# Editing a nanobody against a bacterial GAF domain-containing protein

Target sequence: MATSAFSALMNVSQLLLEKGFEPGNVTSALGQVGAALDVDRVYIFENSTAPDGKLLCSQRYEWTAASASAQQDNPELRDVPYDEVMPSWVEPLSSGRVLKGAPRDFPSPARELLESQDIRSLLVCPIMLCGEWWGFVGFDDCRTERTWPGEESHVLQALSNALAGSLRHARLRNTLNSVQTQLRGIIERCAATTS

Starting nanobody (VHH): EVQLVESGGGVVQPGRSLRLSCAASGFPFHLYAMHWVRQAPGKGLEWIGNINRHGETNYNPSLKSLVTISRDDSTNTLYLQMNSLRAEDTAIYYCARNIPGLKPTPGTENLDYWGKGTLVTVSS

Folding the sequences together gives this model.
């Protein structure tokens, strides 16, 4: 398991470095690590802010083992308000700390939400982008109350770092493209005006 | 304590319209998807439709043109509007809560709390 997880992490890090943060690459990365650790789900949630300033999260990517229930396209996992559903998650995750436990370790309504997903134990790591709390990646065990030994926690943290690196690269590339488009527009306007 | 209380049932003539209400208490209603289900005399349960916490609705295809589900999160109330009522619409109508976090799907498998129902009788 530890050797297989290390190999999966190396492959995933290389995949994300070479191919970038694209849906197929991300889902493949989740699946390789998830299978290597024999977990039931691996998922990524992205944070957002509502117009009124409320902090939300939405599931963007998911891999499920063949025996687990998929939650993709579940509207209940879109725009989930942290302060009403899982307020105890905000401080540790925004500070870069890992969360783990069983549903009974969390107050309602998070407990009921986790129980409804057949979760027996979960491990959640924030995705931090240069100090910005972008979202989180997590493992679900739906079969046992897994304790998540330090080695497994380190695998999730390493996966989170690889995802953050890929996200940072995609963000930088998009910023460069936007600046180039704006500059091209200015040049065209100046040429039209002086001609 | 989770409570769901249906109201608005009664005897109504064929062709008329009727709006049922479901008053919810004991849970944060605005975070939950909700369903309507009915049971005609001597028949099994028939799923009518649902509404998720974002206000998006799904309906039993056989009833889609006849019913509308809505919610008012400020009053913790779920509604069922029924139009052009027929004798076969005679049933006990139940509201039910979707198990938190589960995708709202057609049918009754993922429902954790039910009201006691309100009887609608369509009769001349």
């Amino acid at each position: 398991m530890a050797t297989s997880a290390f190999s999966a992490l190396m492959n995933v890090s290389q995949l994300l470095l070479e191919k970038g943060f694209e849906p197929g690459n991300v889902t493949s990365a989740l699946g390789q690590v998830g299978a290597a650790l024999d977990v039931d789900r691996v998922y990524i949630f992205e944070n957002s802010t509502a117009p009124d300033g409320k902090l939300l999260c939405s599931q963007r990517y998911e891999w499920t083992a063949a025996s687990a229930s998929a939650q993709q396209d579940n509207p209940e996992l879109r725009d989930v308000p942290y302060d009403e559903v899982m307020p105890s998650w905000v401080e540790p995750l925004s500070s870069g700390r890992v969360l783990k436990g069983a549903p009974r370790d969390f107050p309602s309504p998070a407990r009921e939400l986790l129980e409804s997903q057949d979760i027996r134990s979960l491990l959640v790591c924030p995705i931090m982008l240069c100090g910005e709390w972008w979202g989180f990646v997590g493992f679900d065990d739906c079969r046992t109350e897994r304790t998540w030994p330090g080695e497994e926690s380190h695998v999730l943290q390493a996966l989170s770092n690889a995802l953050a690196g890929s996200l940072r690269h995609a963000r930088l590339r998009n910023t460069l493209n936007s600046v180039q488009t704006q500059l091209r527009g200015i040049i065209e306007r100046c040429a039209a005006t002086t001609s | 304590e989770v409570q769901l209380v249906e109201s608005g049932g009664g005897v109504v003539q064929p062709g008329r319209s009727l709006r049922l209400s479901c008053a919810a208490s004991g849970f944060p209603f605005h975070l939950y998807a909700m369903h309507w289900v009915r049971q005609a005399p001597g028949k099994g349960l028939e799923w009518i439709g649902n509404i998720n916490r974002h206000g998006e609705t799904n309906y039993n295809p056989s009833l889609k043109s006849l019913v509308t589900i809505s919610r008012d999160d400020s009053t913790n109330t779920l509604y069922l509007q029924m139009n052009s009522l027929r004798a076969e619409d005679t049933a006990i109508y139940y509201c039910a809560r979707n198990i938190p976090g589960l995708k709202p799907t057609p049918g009754t498998e993922n429902l954790d709390y039910w009201g006691k129902g309100t009887l609608v009788t369509v009769s001349s």

The target was a bacterial GAF domain-containing protein, possibly just one domain of it. Residues are numbered sequentially along each chain, not by an antibody scheme. Every structure and outcome here was computed, and none rests on a binding measurement.

The site on the target had two parts. One was a loop running from Asp73 to Pro81, followed by the helical residues Glu84 and Val85. The other comprised Pro109, Glu112, Leu113 and Ser116, also helical, and the loop residue Asp118.

In the starting binder, His30 and Leu31 of CDR1 met target Glu84, with Leu31 also reaching target Pro81. Arg53, His54 and Glu56 of CDR2 held the target loop between Pro75 and Asp79. CDR3, from Ile99 to Pro104, spanned both parts of the site. Each step edited the baseline, meaning the best design so far, and was compared with it.

## Step 1: Asn52 to Val

Changing Asn52 to Val in CDR2 gave a large predicted loss, and the edit was dropped. Asn52 had only grazed target Pro75 and Glu76, and the variant could not be placed reliably on the target. Such light contacts did not explain the loss, though the asparagine may have helped to shape CDR2.

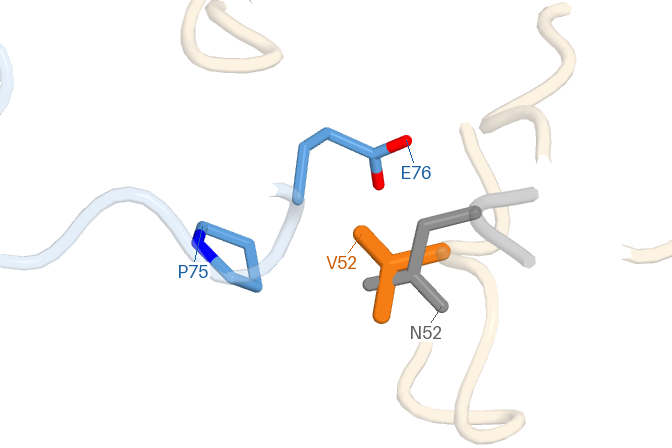
Asn52 to Val, with the old side chain in gray, the new one in orange, and target Pro75 and Glu76 in blue. Dashes in these pictures mark polar contacts in a single prediction; only those that persist from model to model count as bonds in the text.

## Step 2: Pro100 to Ile

With Pro100 changed to Ile in CDR3, the design was predicted to bind far better and became the baseline. Proline had rested against target Glu112 and made a backbone hydrogen bond to target Ser116. Isoleucine kept both contacts and also reached target Pro109 and Leu113. Covering these nonpolar side chains with a branched hydrocarbon probably accounted for the gain.

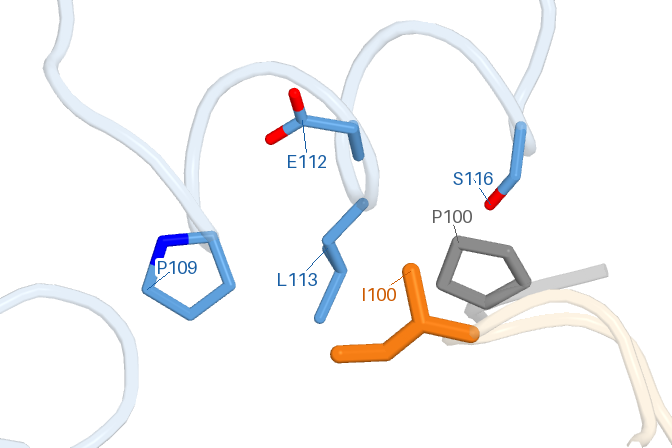
Pro100 to Ile, beside target Pro109, Glu112, Leu113 and Ser116.

## Step 3: Gly101 to Trp

Editing Gly101 to Trp in CDR3 brought a large predicted loss, so glycine stayed. Its backbone had hydrogen-bonded to target Asn74 and Gln117. Tryptophan kept only the first bond and pressed against target Glu76, Val85 and Leu113, while binder Leu31 lost contact with target Val85. The rigid ring may have crowded the interface despite touching more of it.

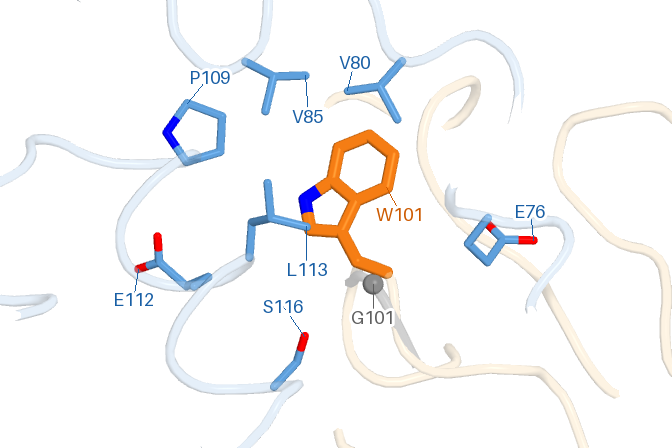
Gly101 to Trp, with target residues including Glu76, Val85 and Leu113.

## Step 4: Leu102 to Phe

The variant taking Leu102 to Phe in CDR3 was predicted to bind worse and was set aside. Both side chains lay against target Ser116, so the aromatic ring found no additional partner. The contacts gave no clear reason for the decline.

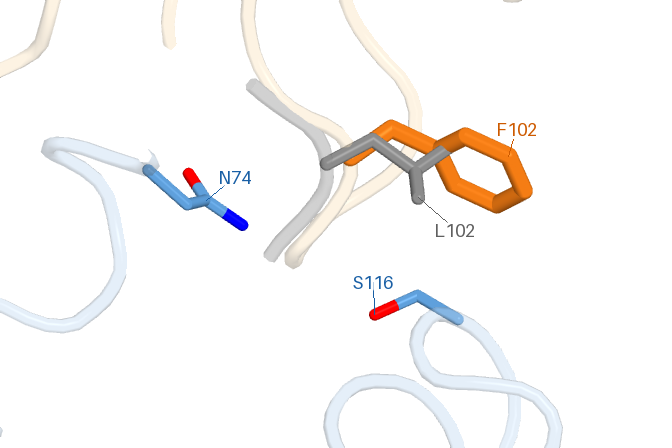
Leu102 to Phe, near target Asn74 and Ser116.

## Step 5: Arg53 to Gly and Lys103 to Tyr

Together, Arg53 to Gly in CDR2 and Lys103 to Tyr in CDR3 produced a large predicted loss, and neither was kept. Arg53 had hydrogen-bonded to the backbone of target Glu76, Arg78 and Asp79 and formed a salt bridge with Glu76. Lys103 had leaned on target Asn74. No dependable bound arrangement emerged for the variant. Removing the arginine's network was a plausible cause, but neither edit was tried alone.

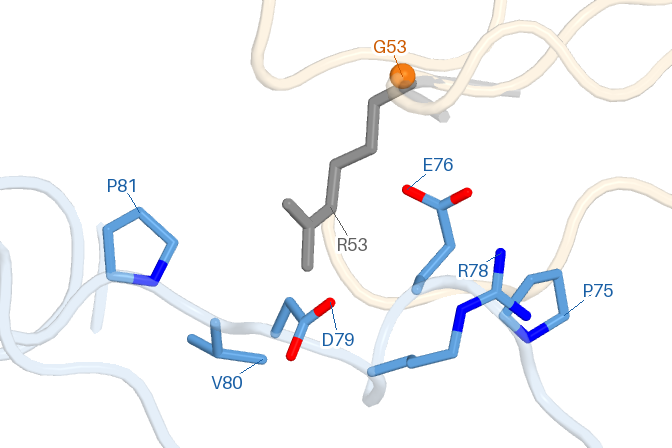
Arg53 to Gly, with the variant laid onto the earlier design's pose beside target Pro75, Glu76, Arg78 and Asp79.

## Step 6: Leu102 to Lys

A predicted gain followed the edit of Leu102 to Lys, which joined Ile100 in the baseline. Lysine preserved leucine's contact with target Ser116 and added a hydrogen bond to that residue's backbone. Its flexible stem and polar tip apparently suited this spot better than the wholly nonpolar leucine or phenylalanine.

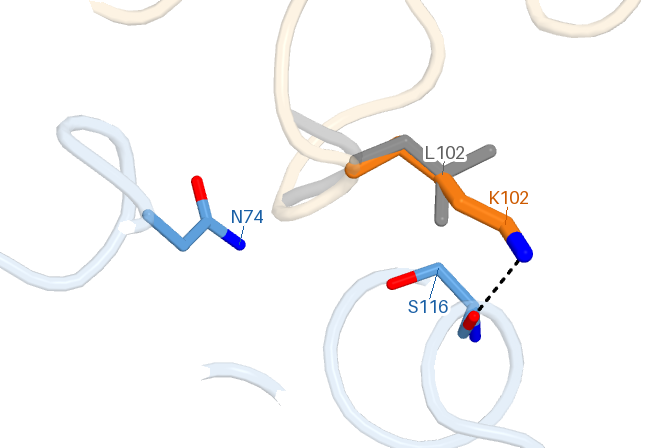
Leu102 to Lys, near target Asn74 and Ser116.

## Step 7: Gly101 to Asn

Changing Gly101 to Asn left the design predicted to bind far worse, and the baseline stood. The backbone hydrogen bond to target Asn74 survived, and the new side chain met target Glu76 and Leu113. Elsewhere, binder His54 no longer rested on target Pro75. Placing a polar amide against leucine may have cost it water without supplying a new hydrogen bond.

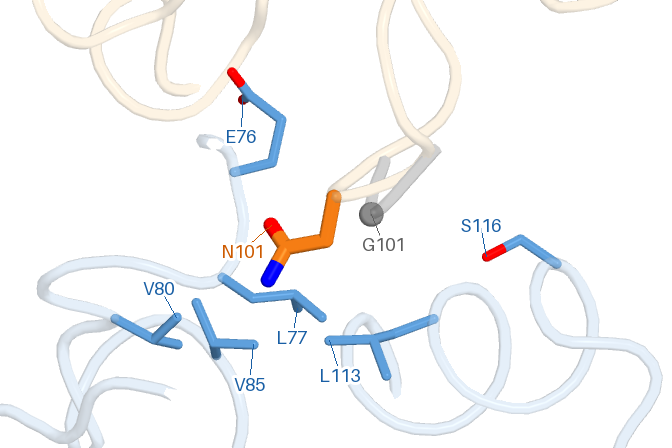
Gly101 to Asn, with target residues including Glu76, Val85 and Leu113.

## Step 8: Gly101 to Met

Predicted binding was essentially unchanged by Gly101 to Met, and the edit was not adopted. Methionine retained the backbone bond to target Asn74 and touched target Glu76, Val85 and Leu113, as tryptophan had. Binder His54 lost its packing against target Pro75, as it had with asparagine. Contacts alone therefore did not explain why methionine fared better than those two. Perhaps a flexible, nonpolar chain could adapt to the space well enough to break even.

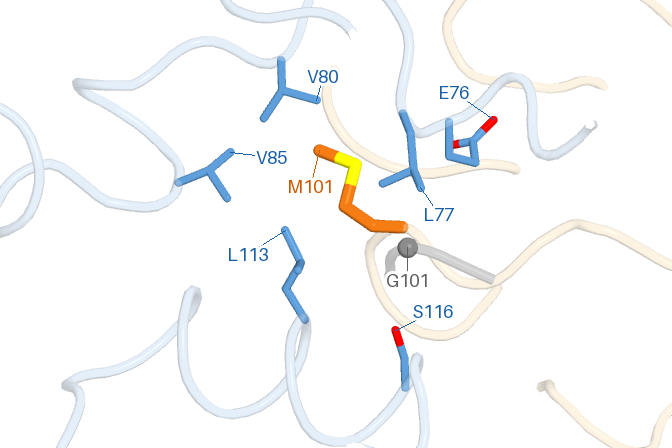
Gly101 to Met, with target residues including Glu76, Val85 and Leu113.

## Step 9: His30 to Tyr

In CDR1, His30 to Tyr resulted in a predicted loss, so histidine remained. Either ring lay against target Glu84 and hydrogen-bonded to it. With the same contacts before and after, the preference for histidine went unexplained.

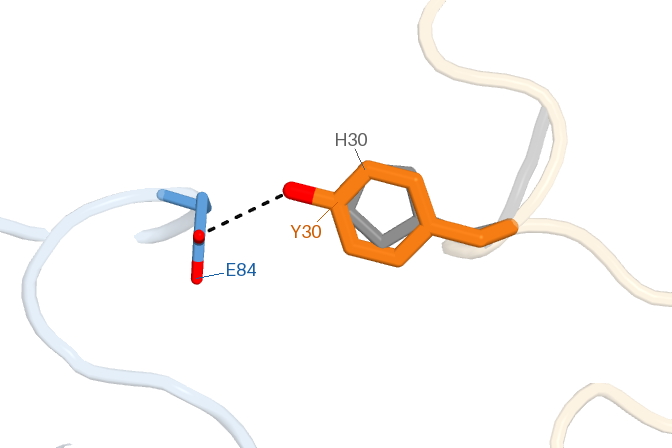
His30 to Tyr, beside target Glu84.

## Step 10: Pro104 to Arg

With Pro104 changed to Arg in CDR3, the nanobody was predicted to bind worse, and the edit was discarded. Proline's packing against target Pro75 and Glu76 gave way to a salt bridge with Glu76. Binder His54 also lost both its hydrogen bond and its packing with target Pro75. The new charge pair seemingly did not repay the looser fit around the target loop.

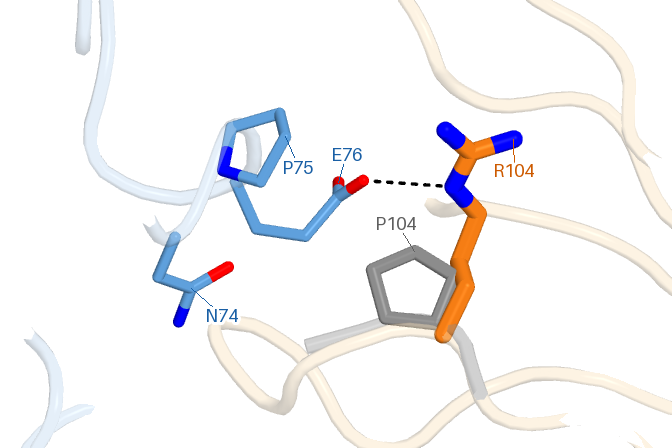
Pro104 to Arg, alongside target Asn74, Pro75 and Glu76.

## Step 11: Gly101 to Arg

Gly101 to Arg led to a large predicted loss and was not carried forward. Arginine kept the backbone bond to target Asn74, touched target Glu76 and Leu113, and formed a salt bridge with Glu76. However, binder Leu31 came away from target Pro81 and Val85, and binder Ile100 from target Pro109. Accommodating the long, charged side chain appeared to come at the expense of nonpolar packing.

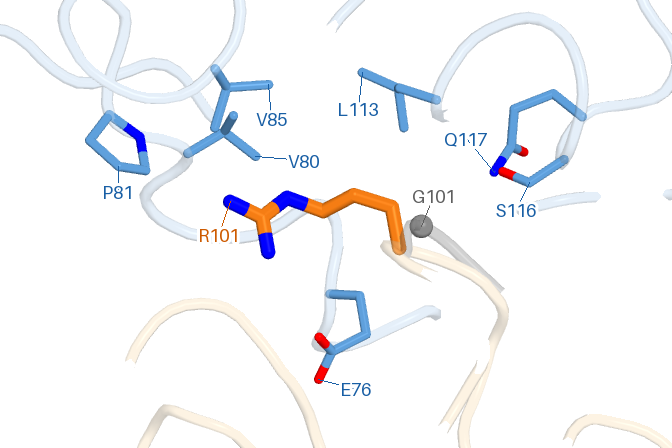
Gly101 to Arg, with target residues including Glu76, Pro81, Val85 and Leu113.

## Step 12: His54 to Arg

The CDR2 edit His54 to Arg was a predicted loss, leaving the baseline as it was. Histidine had nestled against target Pro75 and Arg78 and hydrogen-bonded to the backbone of both. Arginine retained only the packing with target Arg78, bringing two positive charges close together. The missing bonds and the repulsion probably both contributed.

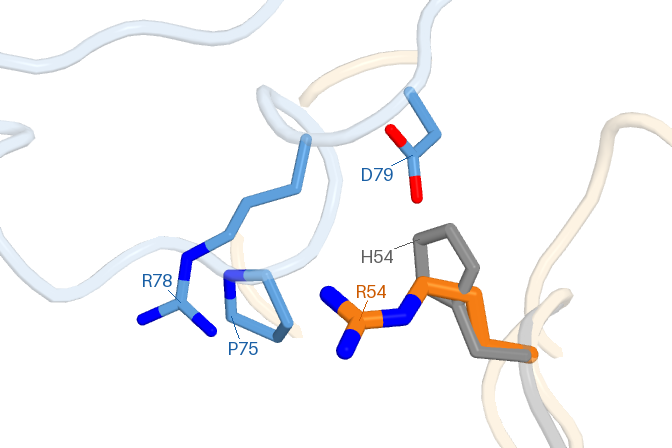
His54 to Arg, beside target Pro75, Arg78 and Asp79.

## Step 13: Leu31 to Lys

After the CDR1 edit Leu31 to Lys, the design was predicted to bind far worse, and leucine was retained. Leucine had contacted target Pro81, Glu84 and Val85, whereas lysine touched only Glu84, without forming a salt bridge. Binder His30 lost its packing with target Glu84, and binder Ile100 lost target Pro109 and Leu113. A new salt bridge between binder Lys102 and target Asp118 apparently could not offset these losses.

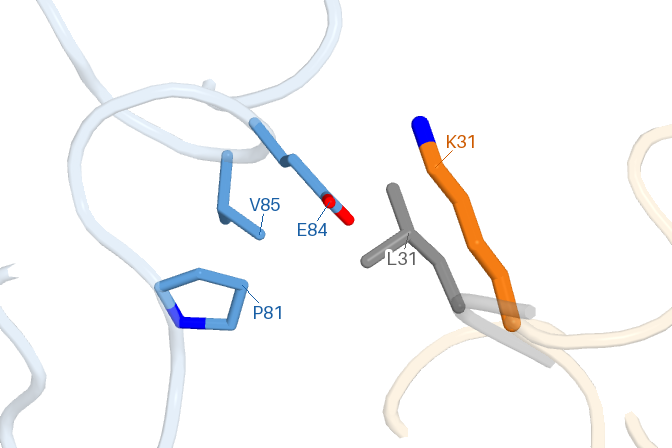
Leu31 to Lys, near target Pro81, Glu84 and Val85.

## Step 14: Leu31 to Ser and Gly101 to Arg

Pairing Leu31 to Ser with Gly101 to Arg gave a large predicted loss, and both edits were dropped. Serine gave up leucine's packing and merely brushed target Glu76 and Glu84. Arginine lay against target Glu76 and Leu113, with backbone bonds to target Asn74 and Gln117. Once again, binder Ile100 lost target Pro109 and Leu113 while binder Lys102 paired with target Asp118. The arginine edit had already done badly alone, so serine's share could not be judged.

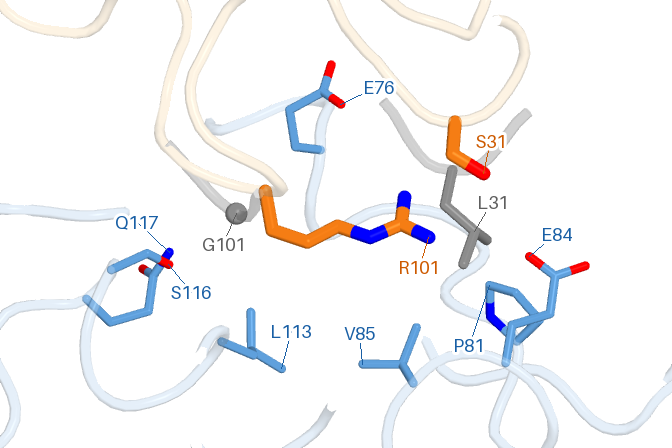
Leu31 to Ser and Gly101 to Arg, with target residues including Glu76, Glu84, Leu113 and Gln117.

## Step 15: Asn58 to Glu and Ile100 to Phe

Asn58 to Glu in CDR2 and Ile100 to Phe in CDR3 jointly yielded a predicted gain, and both entered the baseline. Position 58 had no lasting contact with the target before or after. Phenylalanine kept isoleucine's contacts with target Pro109, Glu112, Leu113 and Ser116 and extended to target Val85, although binder Leu31 lost target Pro81. Wider coverage of the nonpolar patch was a plausible explanation, but the edits were not separated, and an indirect effect of Glu58 remained possible.

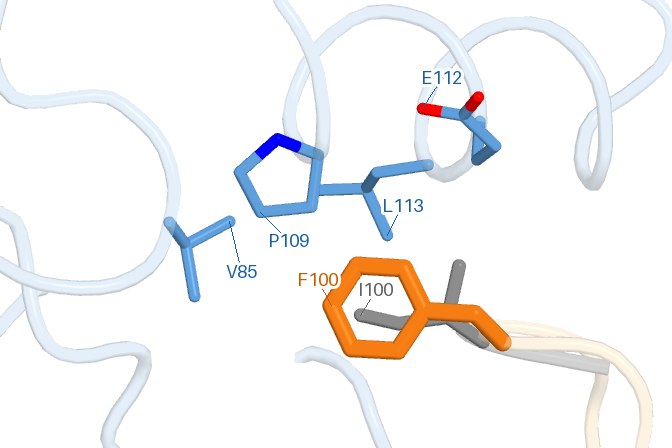
Ile100 to Phe, among target Val85, Pro109, Glu112 and Leu113.

## Step 16: Leu31 to Tyr

Changing Leu31 to Tyr brought a predicted loss, so the baseline held. Leucine by now packed only against target Glu84, and tyrosine kept that contact and added a hydrogen bond to it. Binder Asn52 settled against target Pro75, but binder His30 lost its packing with target Glu84. The larger ring may have competed with its neighbour for the same glutamate.

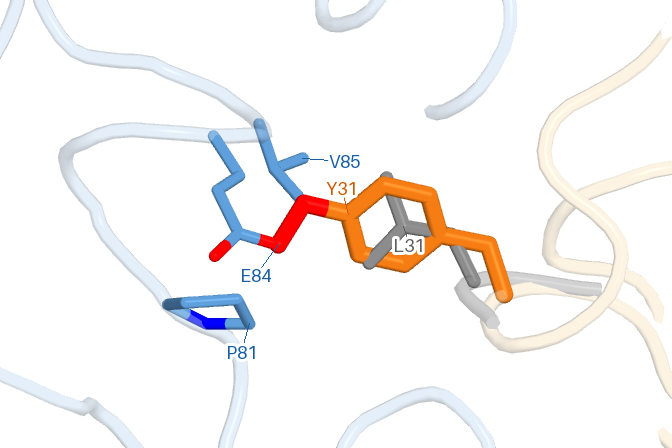
Leu31 to Tyr, near target Pro81, Glu84 and Val85.

## Step 17: Asn52 to Asp and Phe100 to Lys

The variant combining Asn52 to Asp with Phe100 to Lys was predicted to bind worse and was not kept. Aspartate rested on target Pro75, which asparagine had only skimmed. Lysine kept the contacts with target Glu112 and Ser116 but lost target Val85, Pro109 and Leu113. Target Glu76 gained a salt bridge to this lysine and a hydrogen bond to the backbone of binder Gly101, while losing its salt bridge to binder Arg53. Uncovering the nonpolar patch for an exchange of charge partners may have caused the loss, though neither edit was isolated.

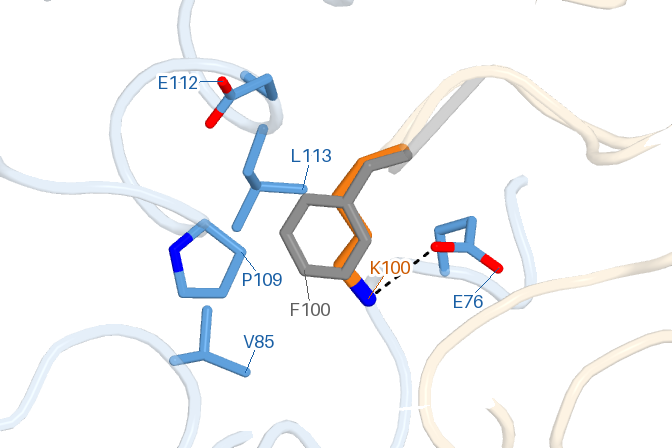
Phe100 to Lys, among target Glu76, Val85, Pro109, Glu112 and Leu113.

## The final design

The best design was the baseline from step 15: EVQLVESGGGVVQPGRSLRLSCAASGFPFHLYAMHWVRQAPGKGLEWIGNINRHGETEYNPSLKSLVTISRDDSTNTLYLQMNSLRAEDTAIYYCARNIFGKKPTPGTENLDYWGKGTLVTVSS

It differed from the start by Asn58 to Glu, Pro100 to Phe (by way of Ile) and Leu102 to Lys. It was predicted to bind far better than the starting nanobody, and its interface was modelled with confidence. In that model, binder Lys102 formed a salt bridge with target Asp118, and binder Lys103 formed another with target Asp73.

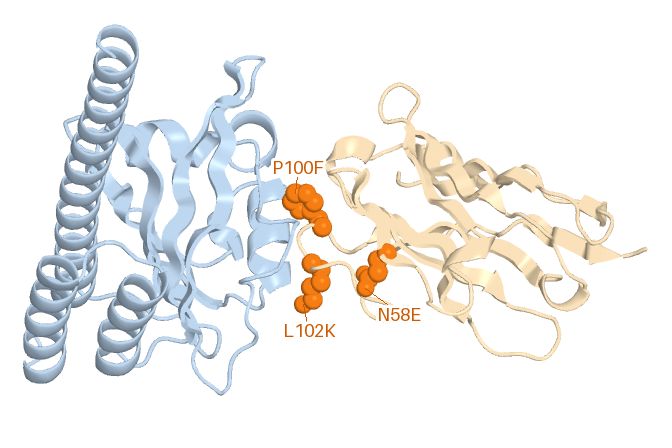
The whole final complex, with the target in pale blue, the binder in pale orange, and side chains that differ from the start as orange spheres.

## What this target wants from a binder

The predictions favored a sizeable hydrophobic side chain at binder position 100, either Ile or Phe, covering target Pro109 and Leu113 and, with Phe, Val85. At binder position 102 they favored lysine, which could hydrogen-bond to the backbone of target Ser116, over Leu or Phe. Between these, Gly101 was best left alone: Met was tolerated, while Trp, Asn and Arg each brought a large predicted loss.

Along the target loop, the favored designs kept binder Arg53 and His54 for hydrogen bonds to the target backbone, Pro104 for packing, and Lys103 and the untested Glu56 for salt bridges. Binder Asn52 was worth preserving despite its faint contacts. Near target Glu84, the predictions preferred binder His30 to Tyr, and the nonpolar Leu31 to Lys or Tyr.

The predictions did not favor adding positive charge simply because the site was acidic. Every edit that created a salt bridge to target Glu76 came with lost packing and a predicted loss, and arginine beside target Arg78 also fared worse. A new polar contact paid off in these models when the existing packing stayed intact.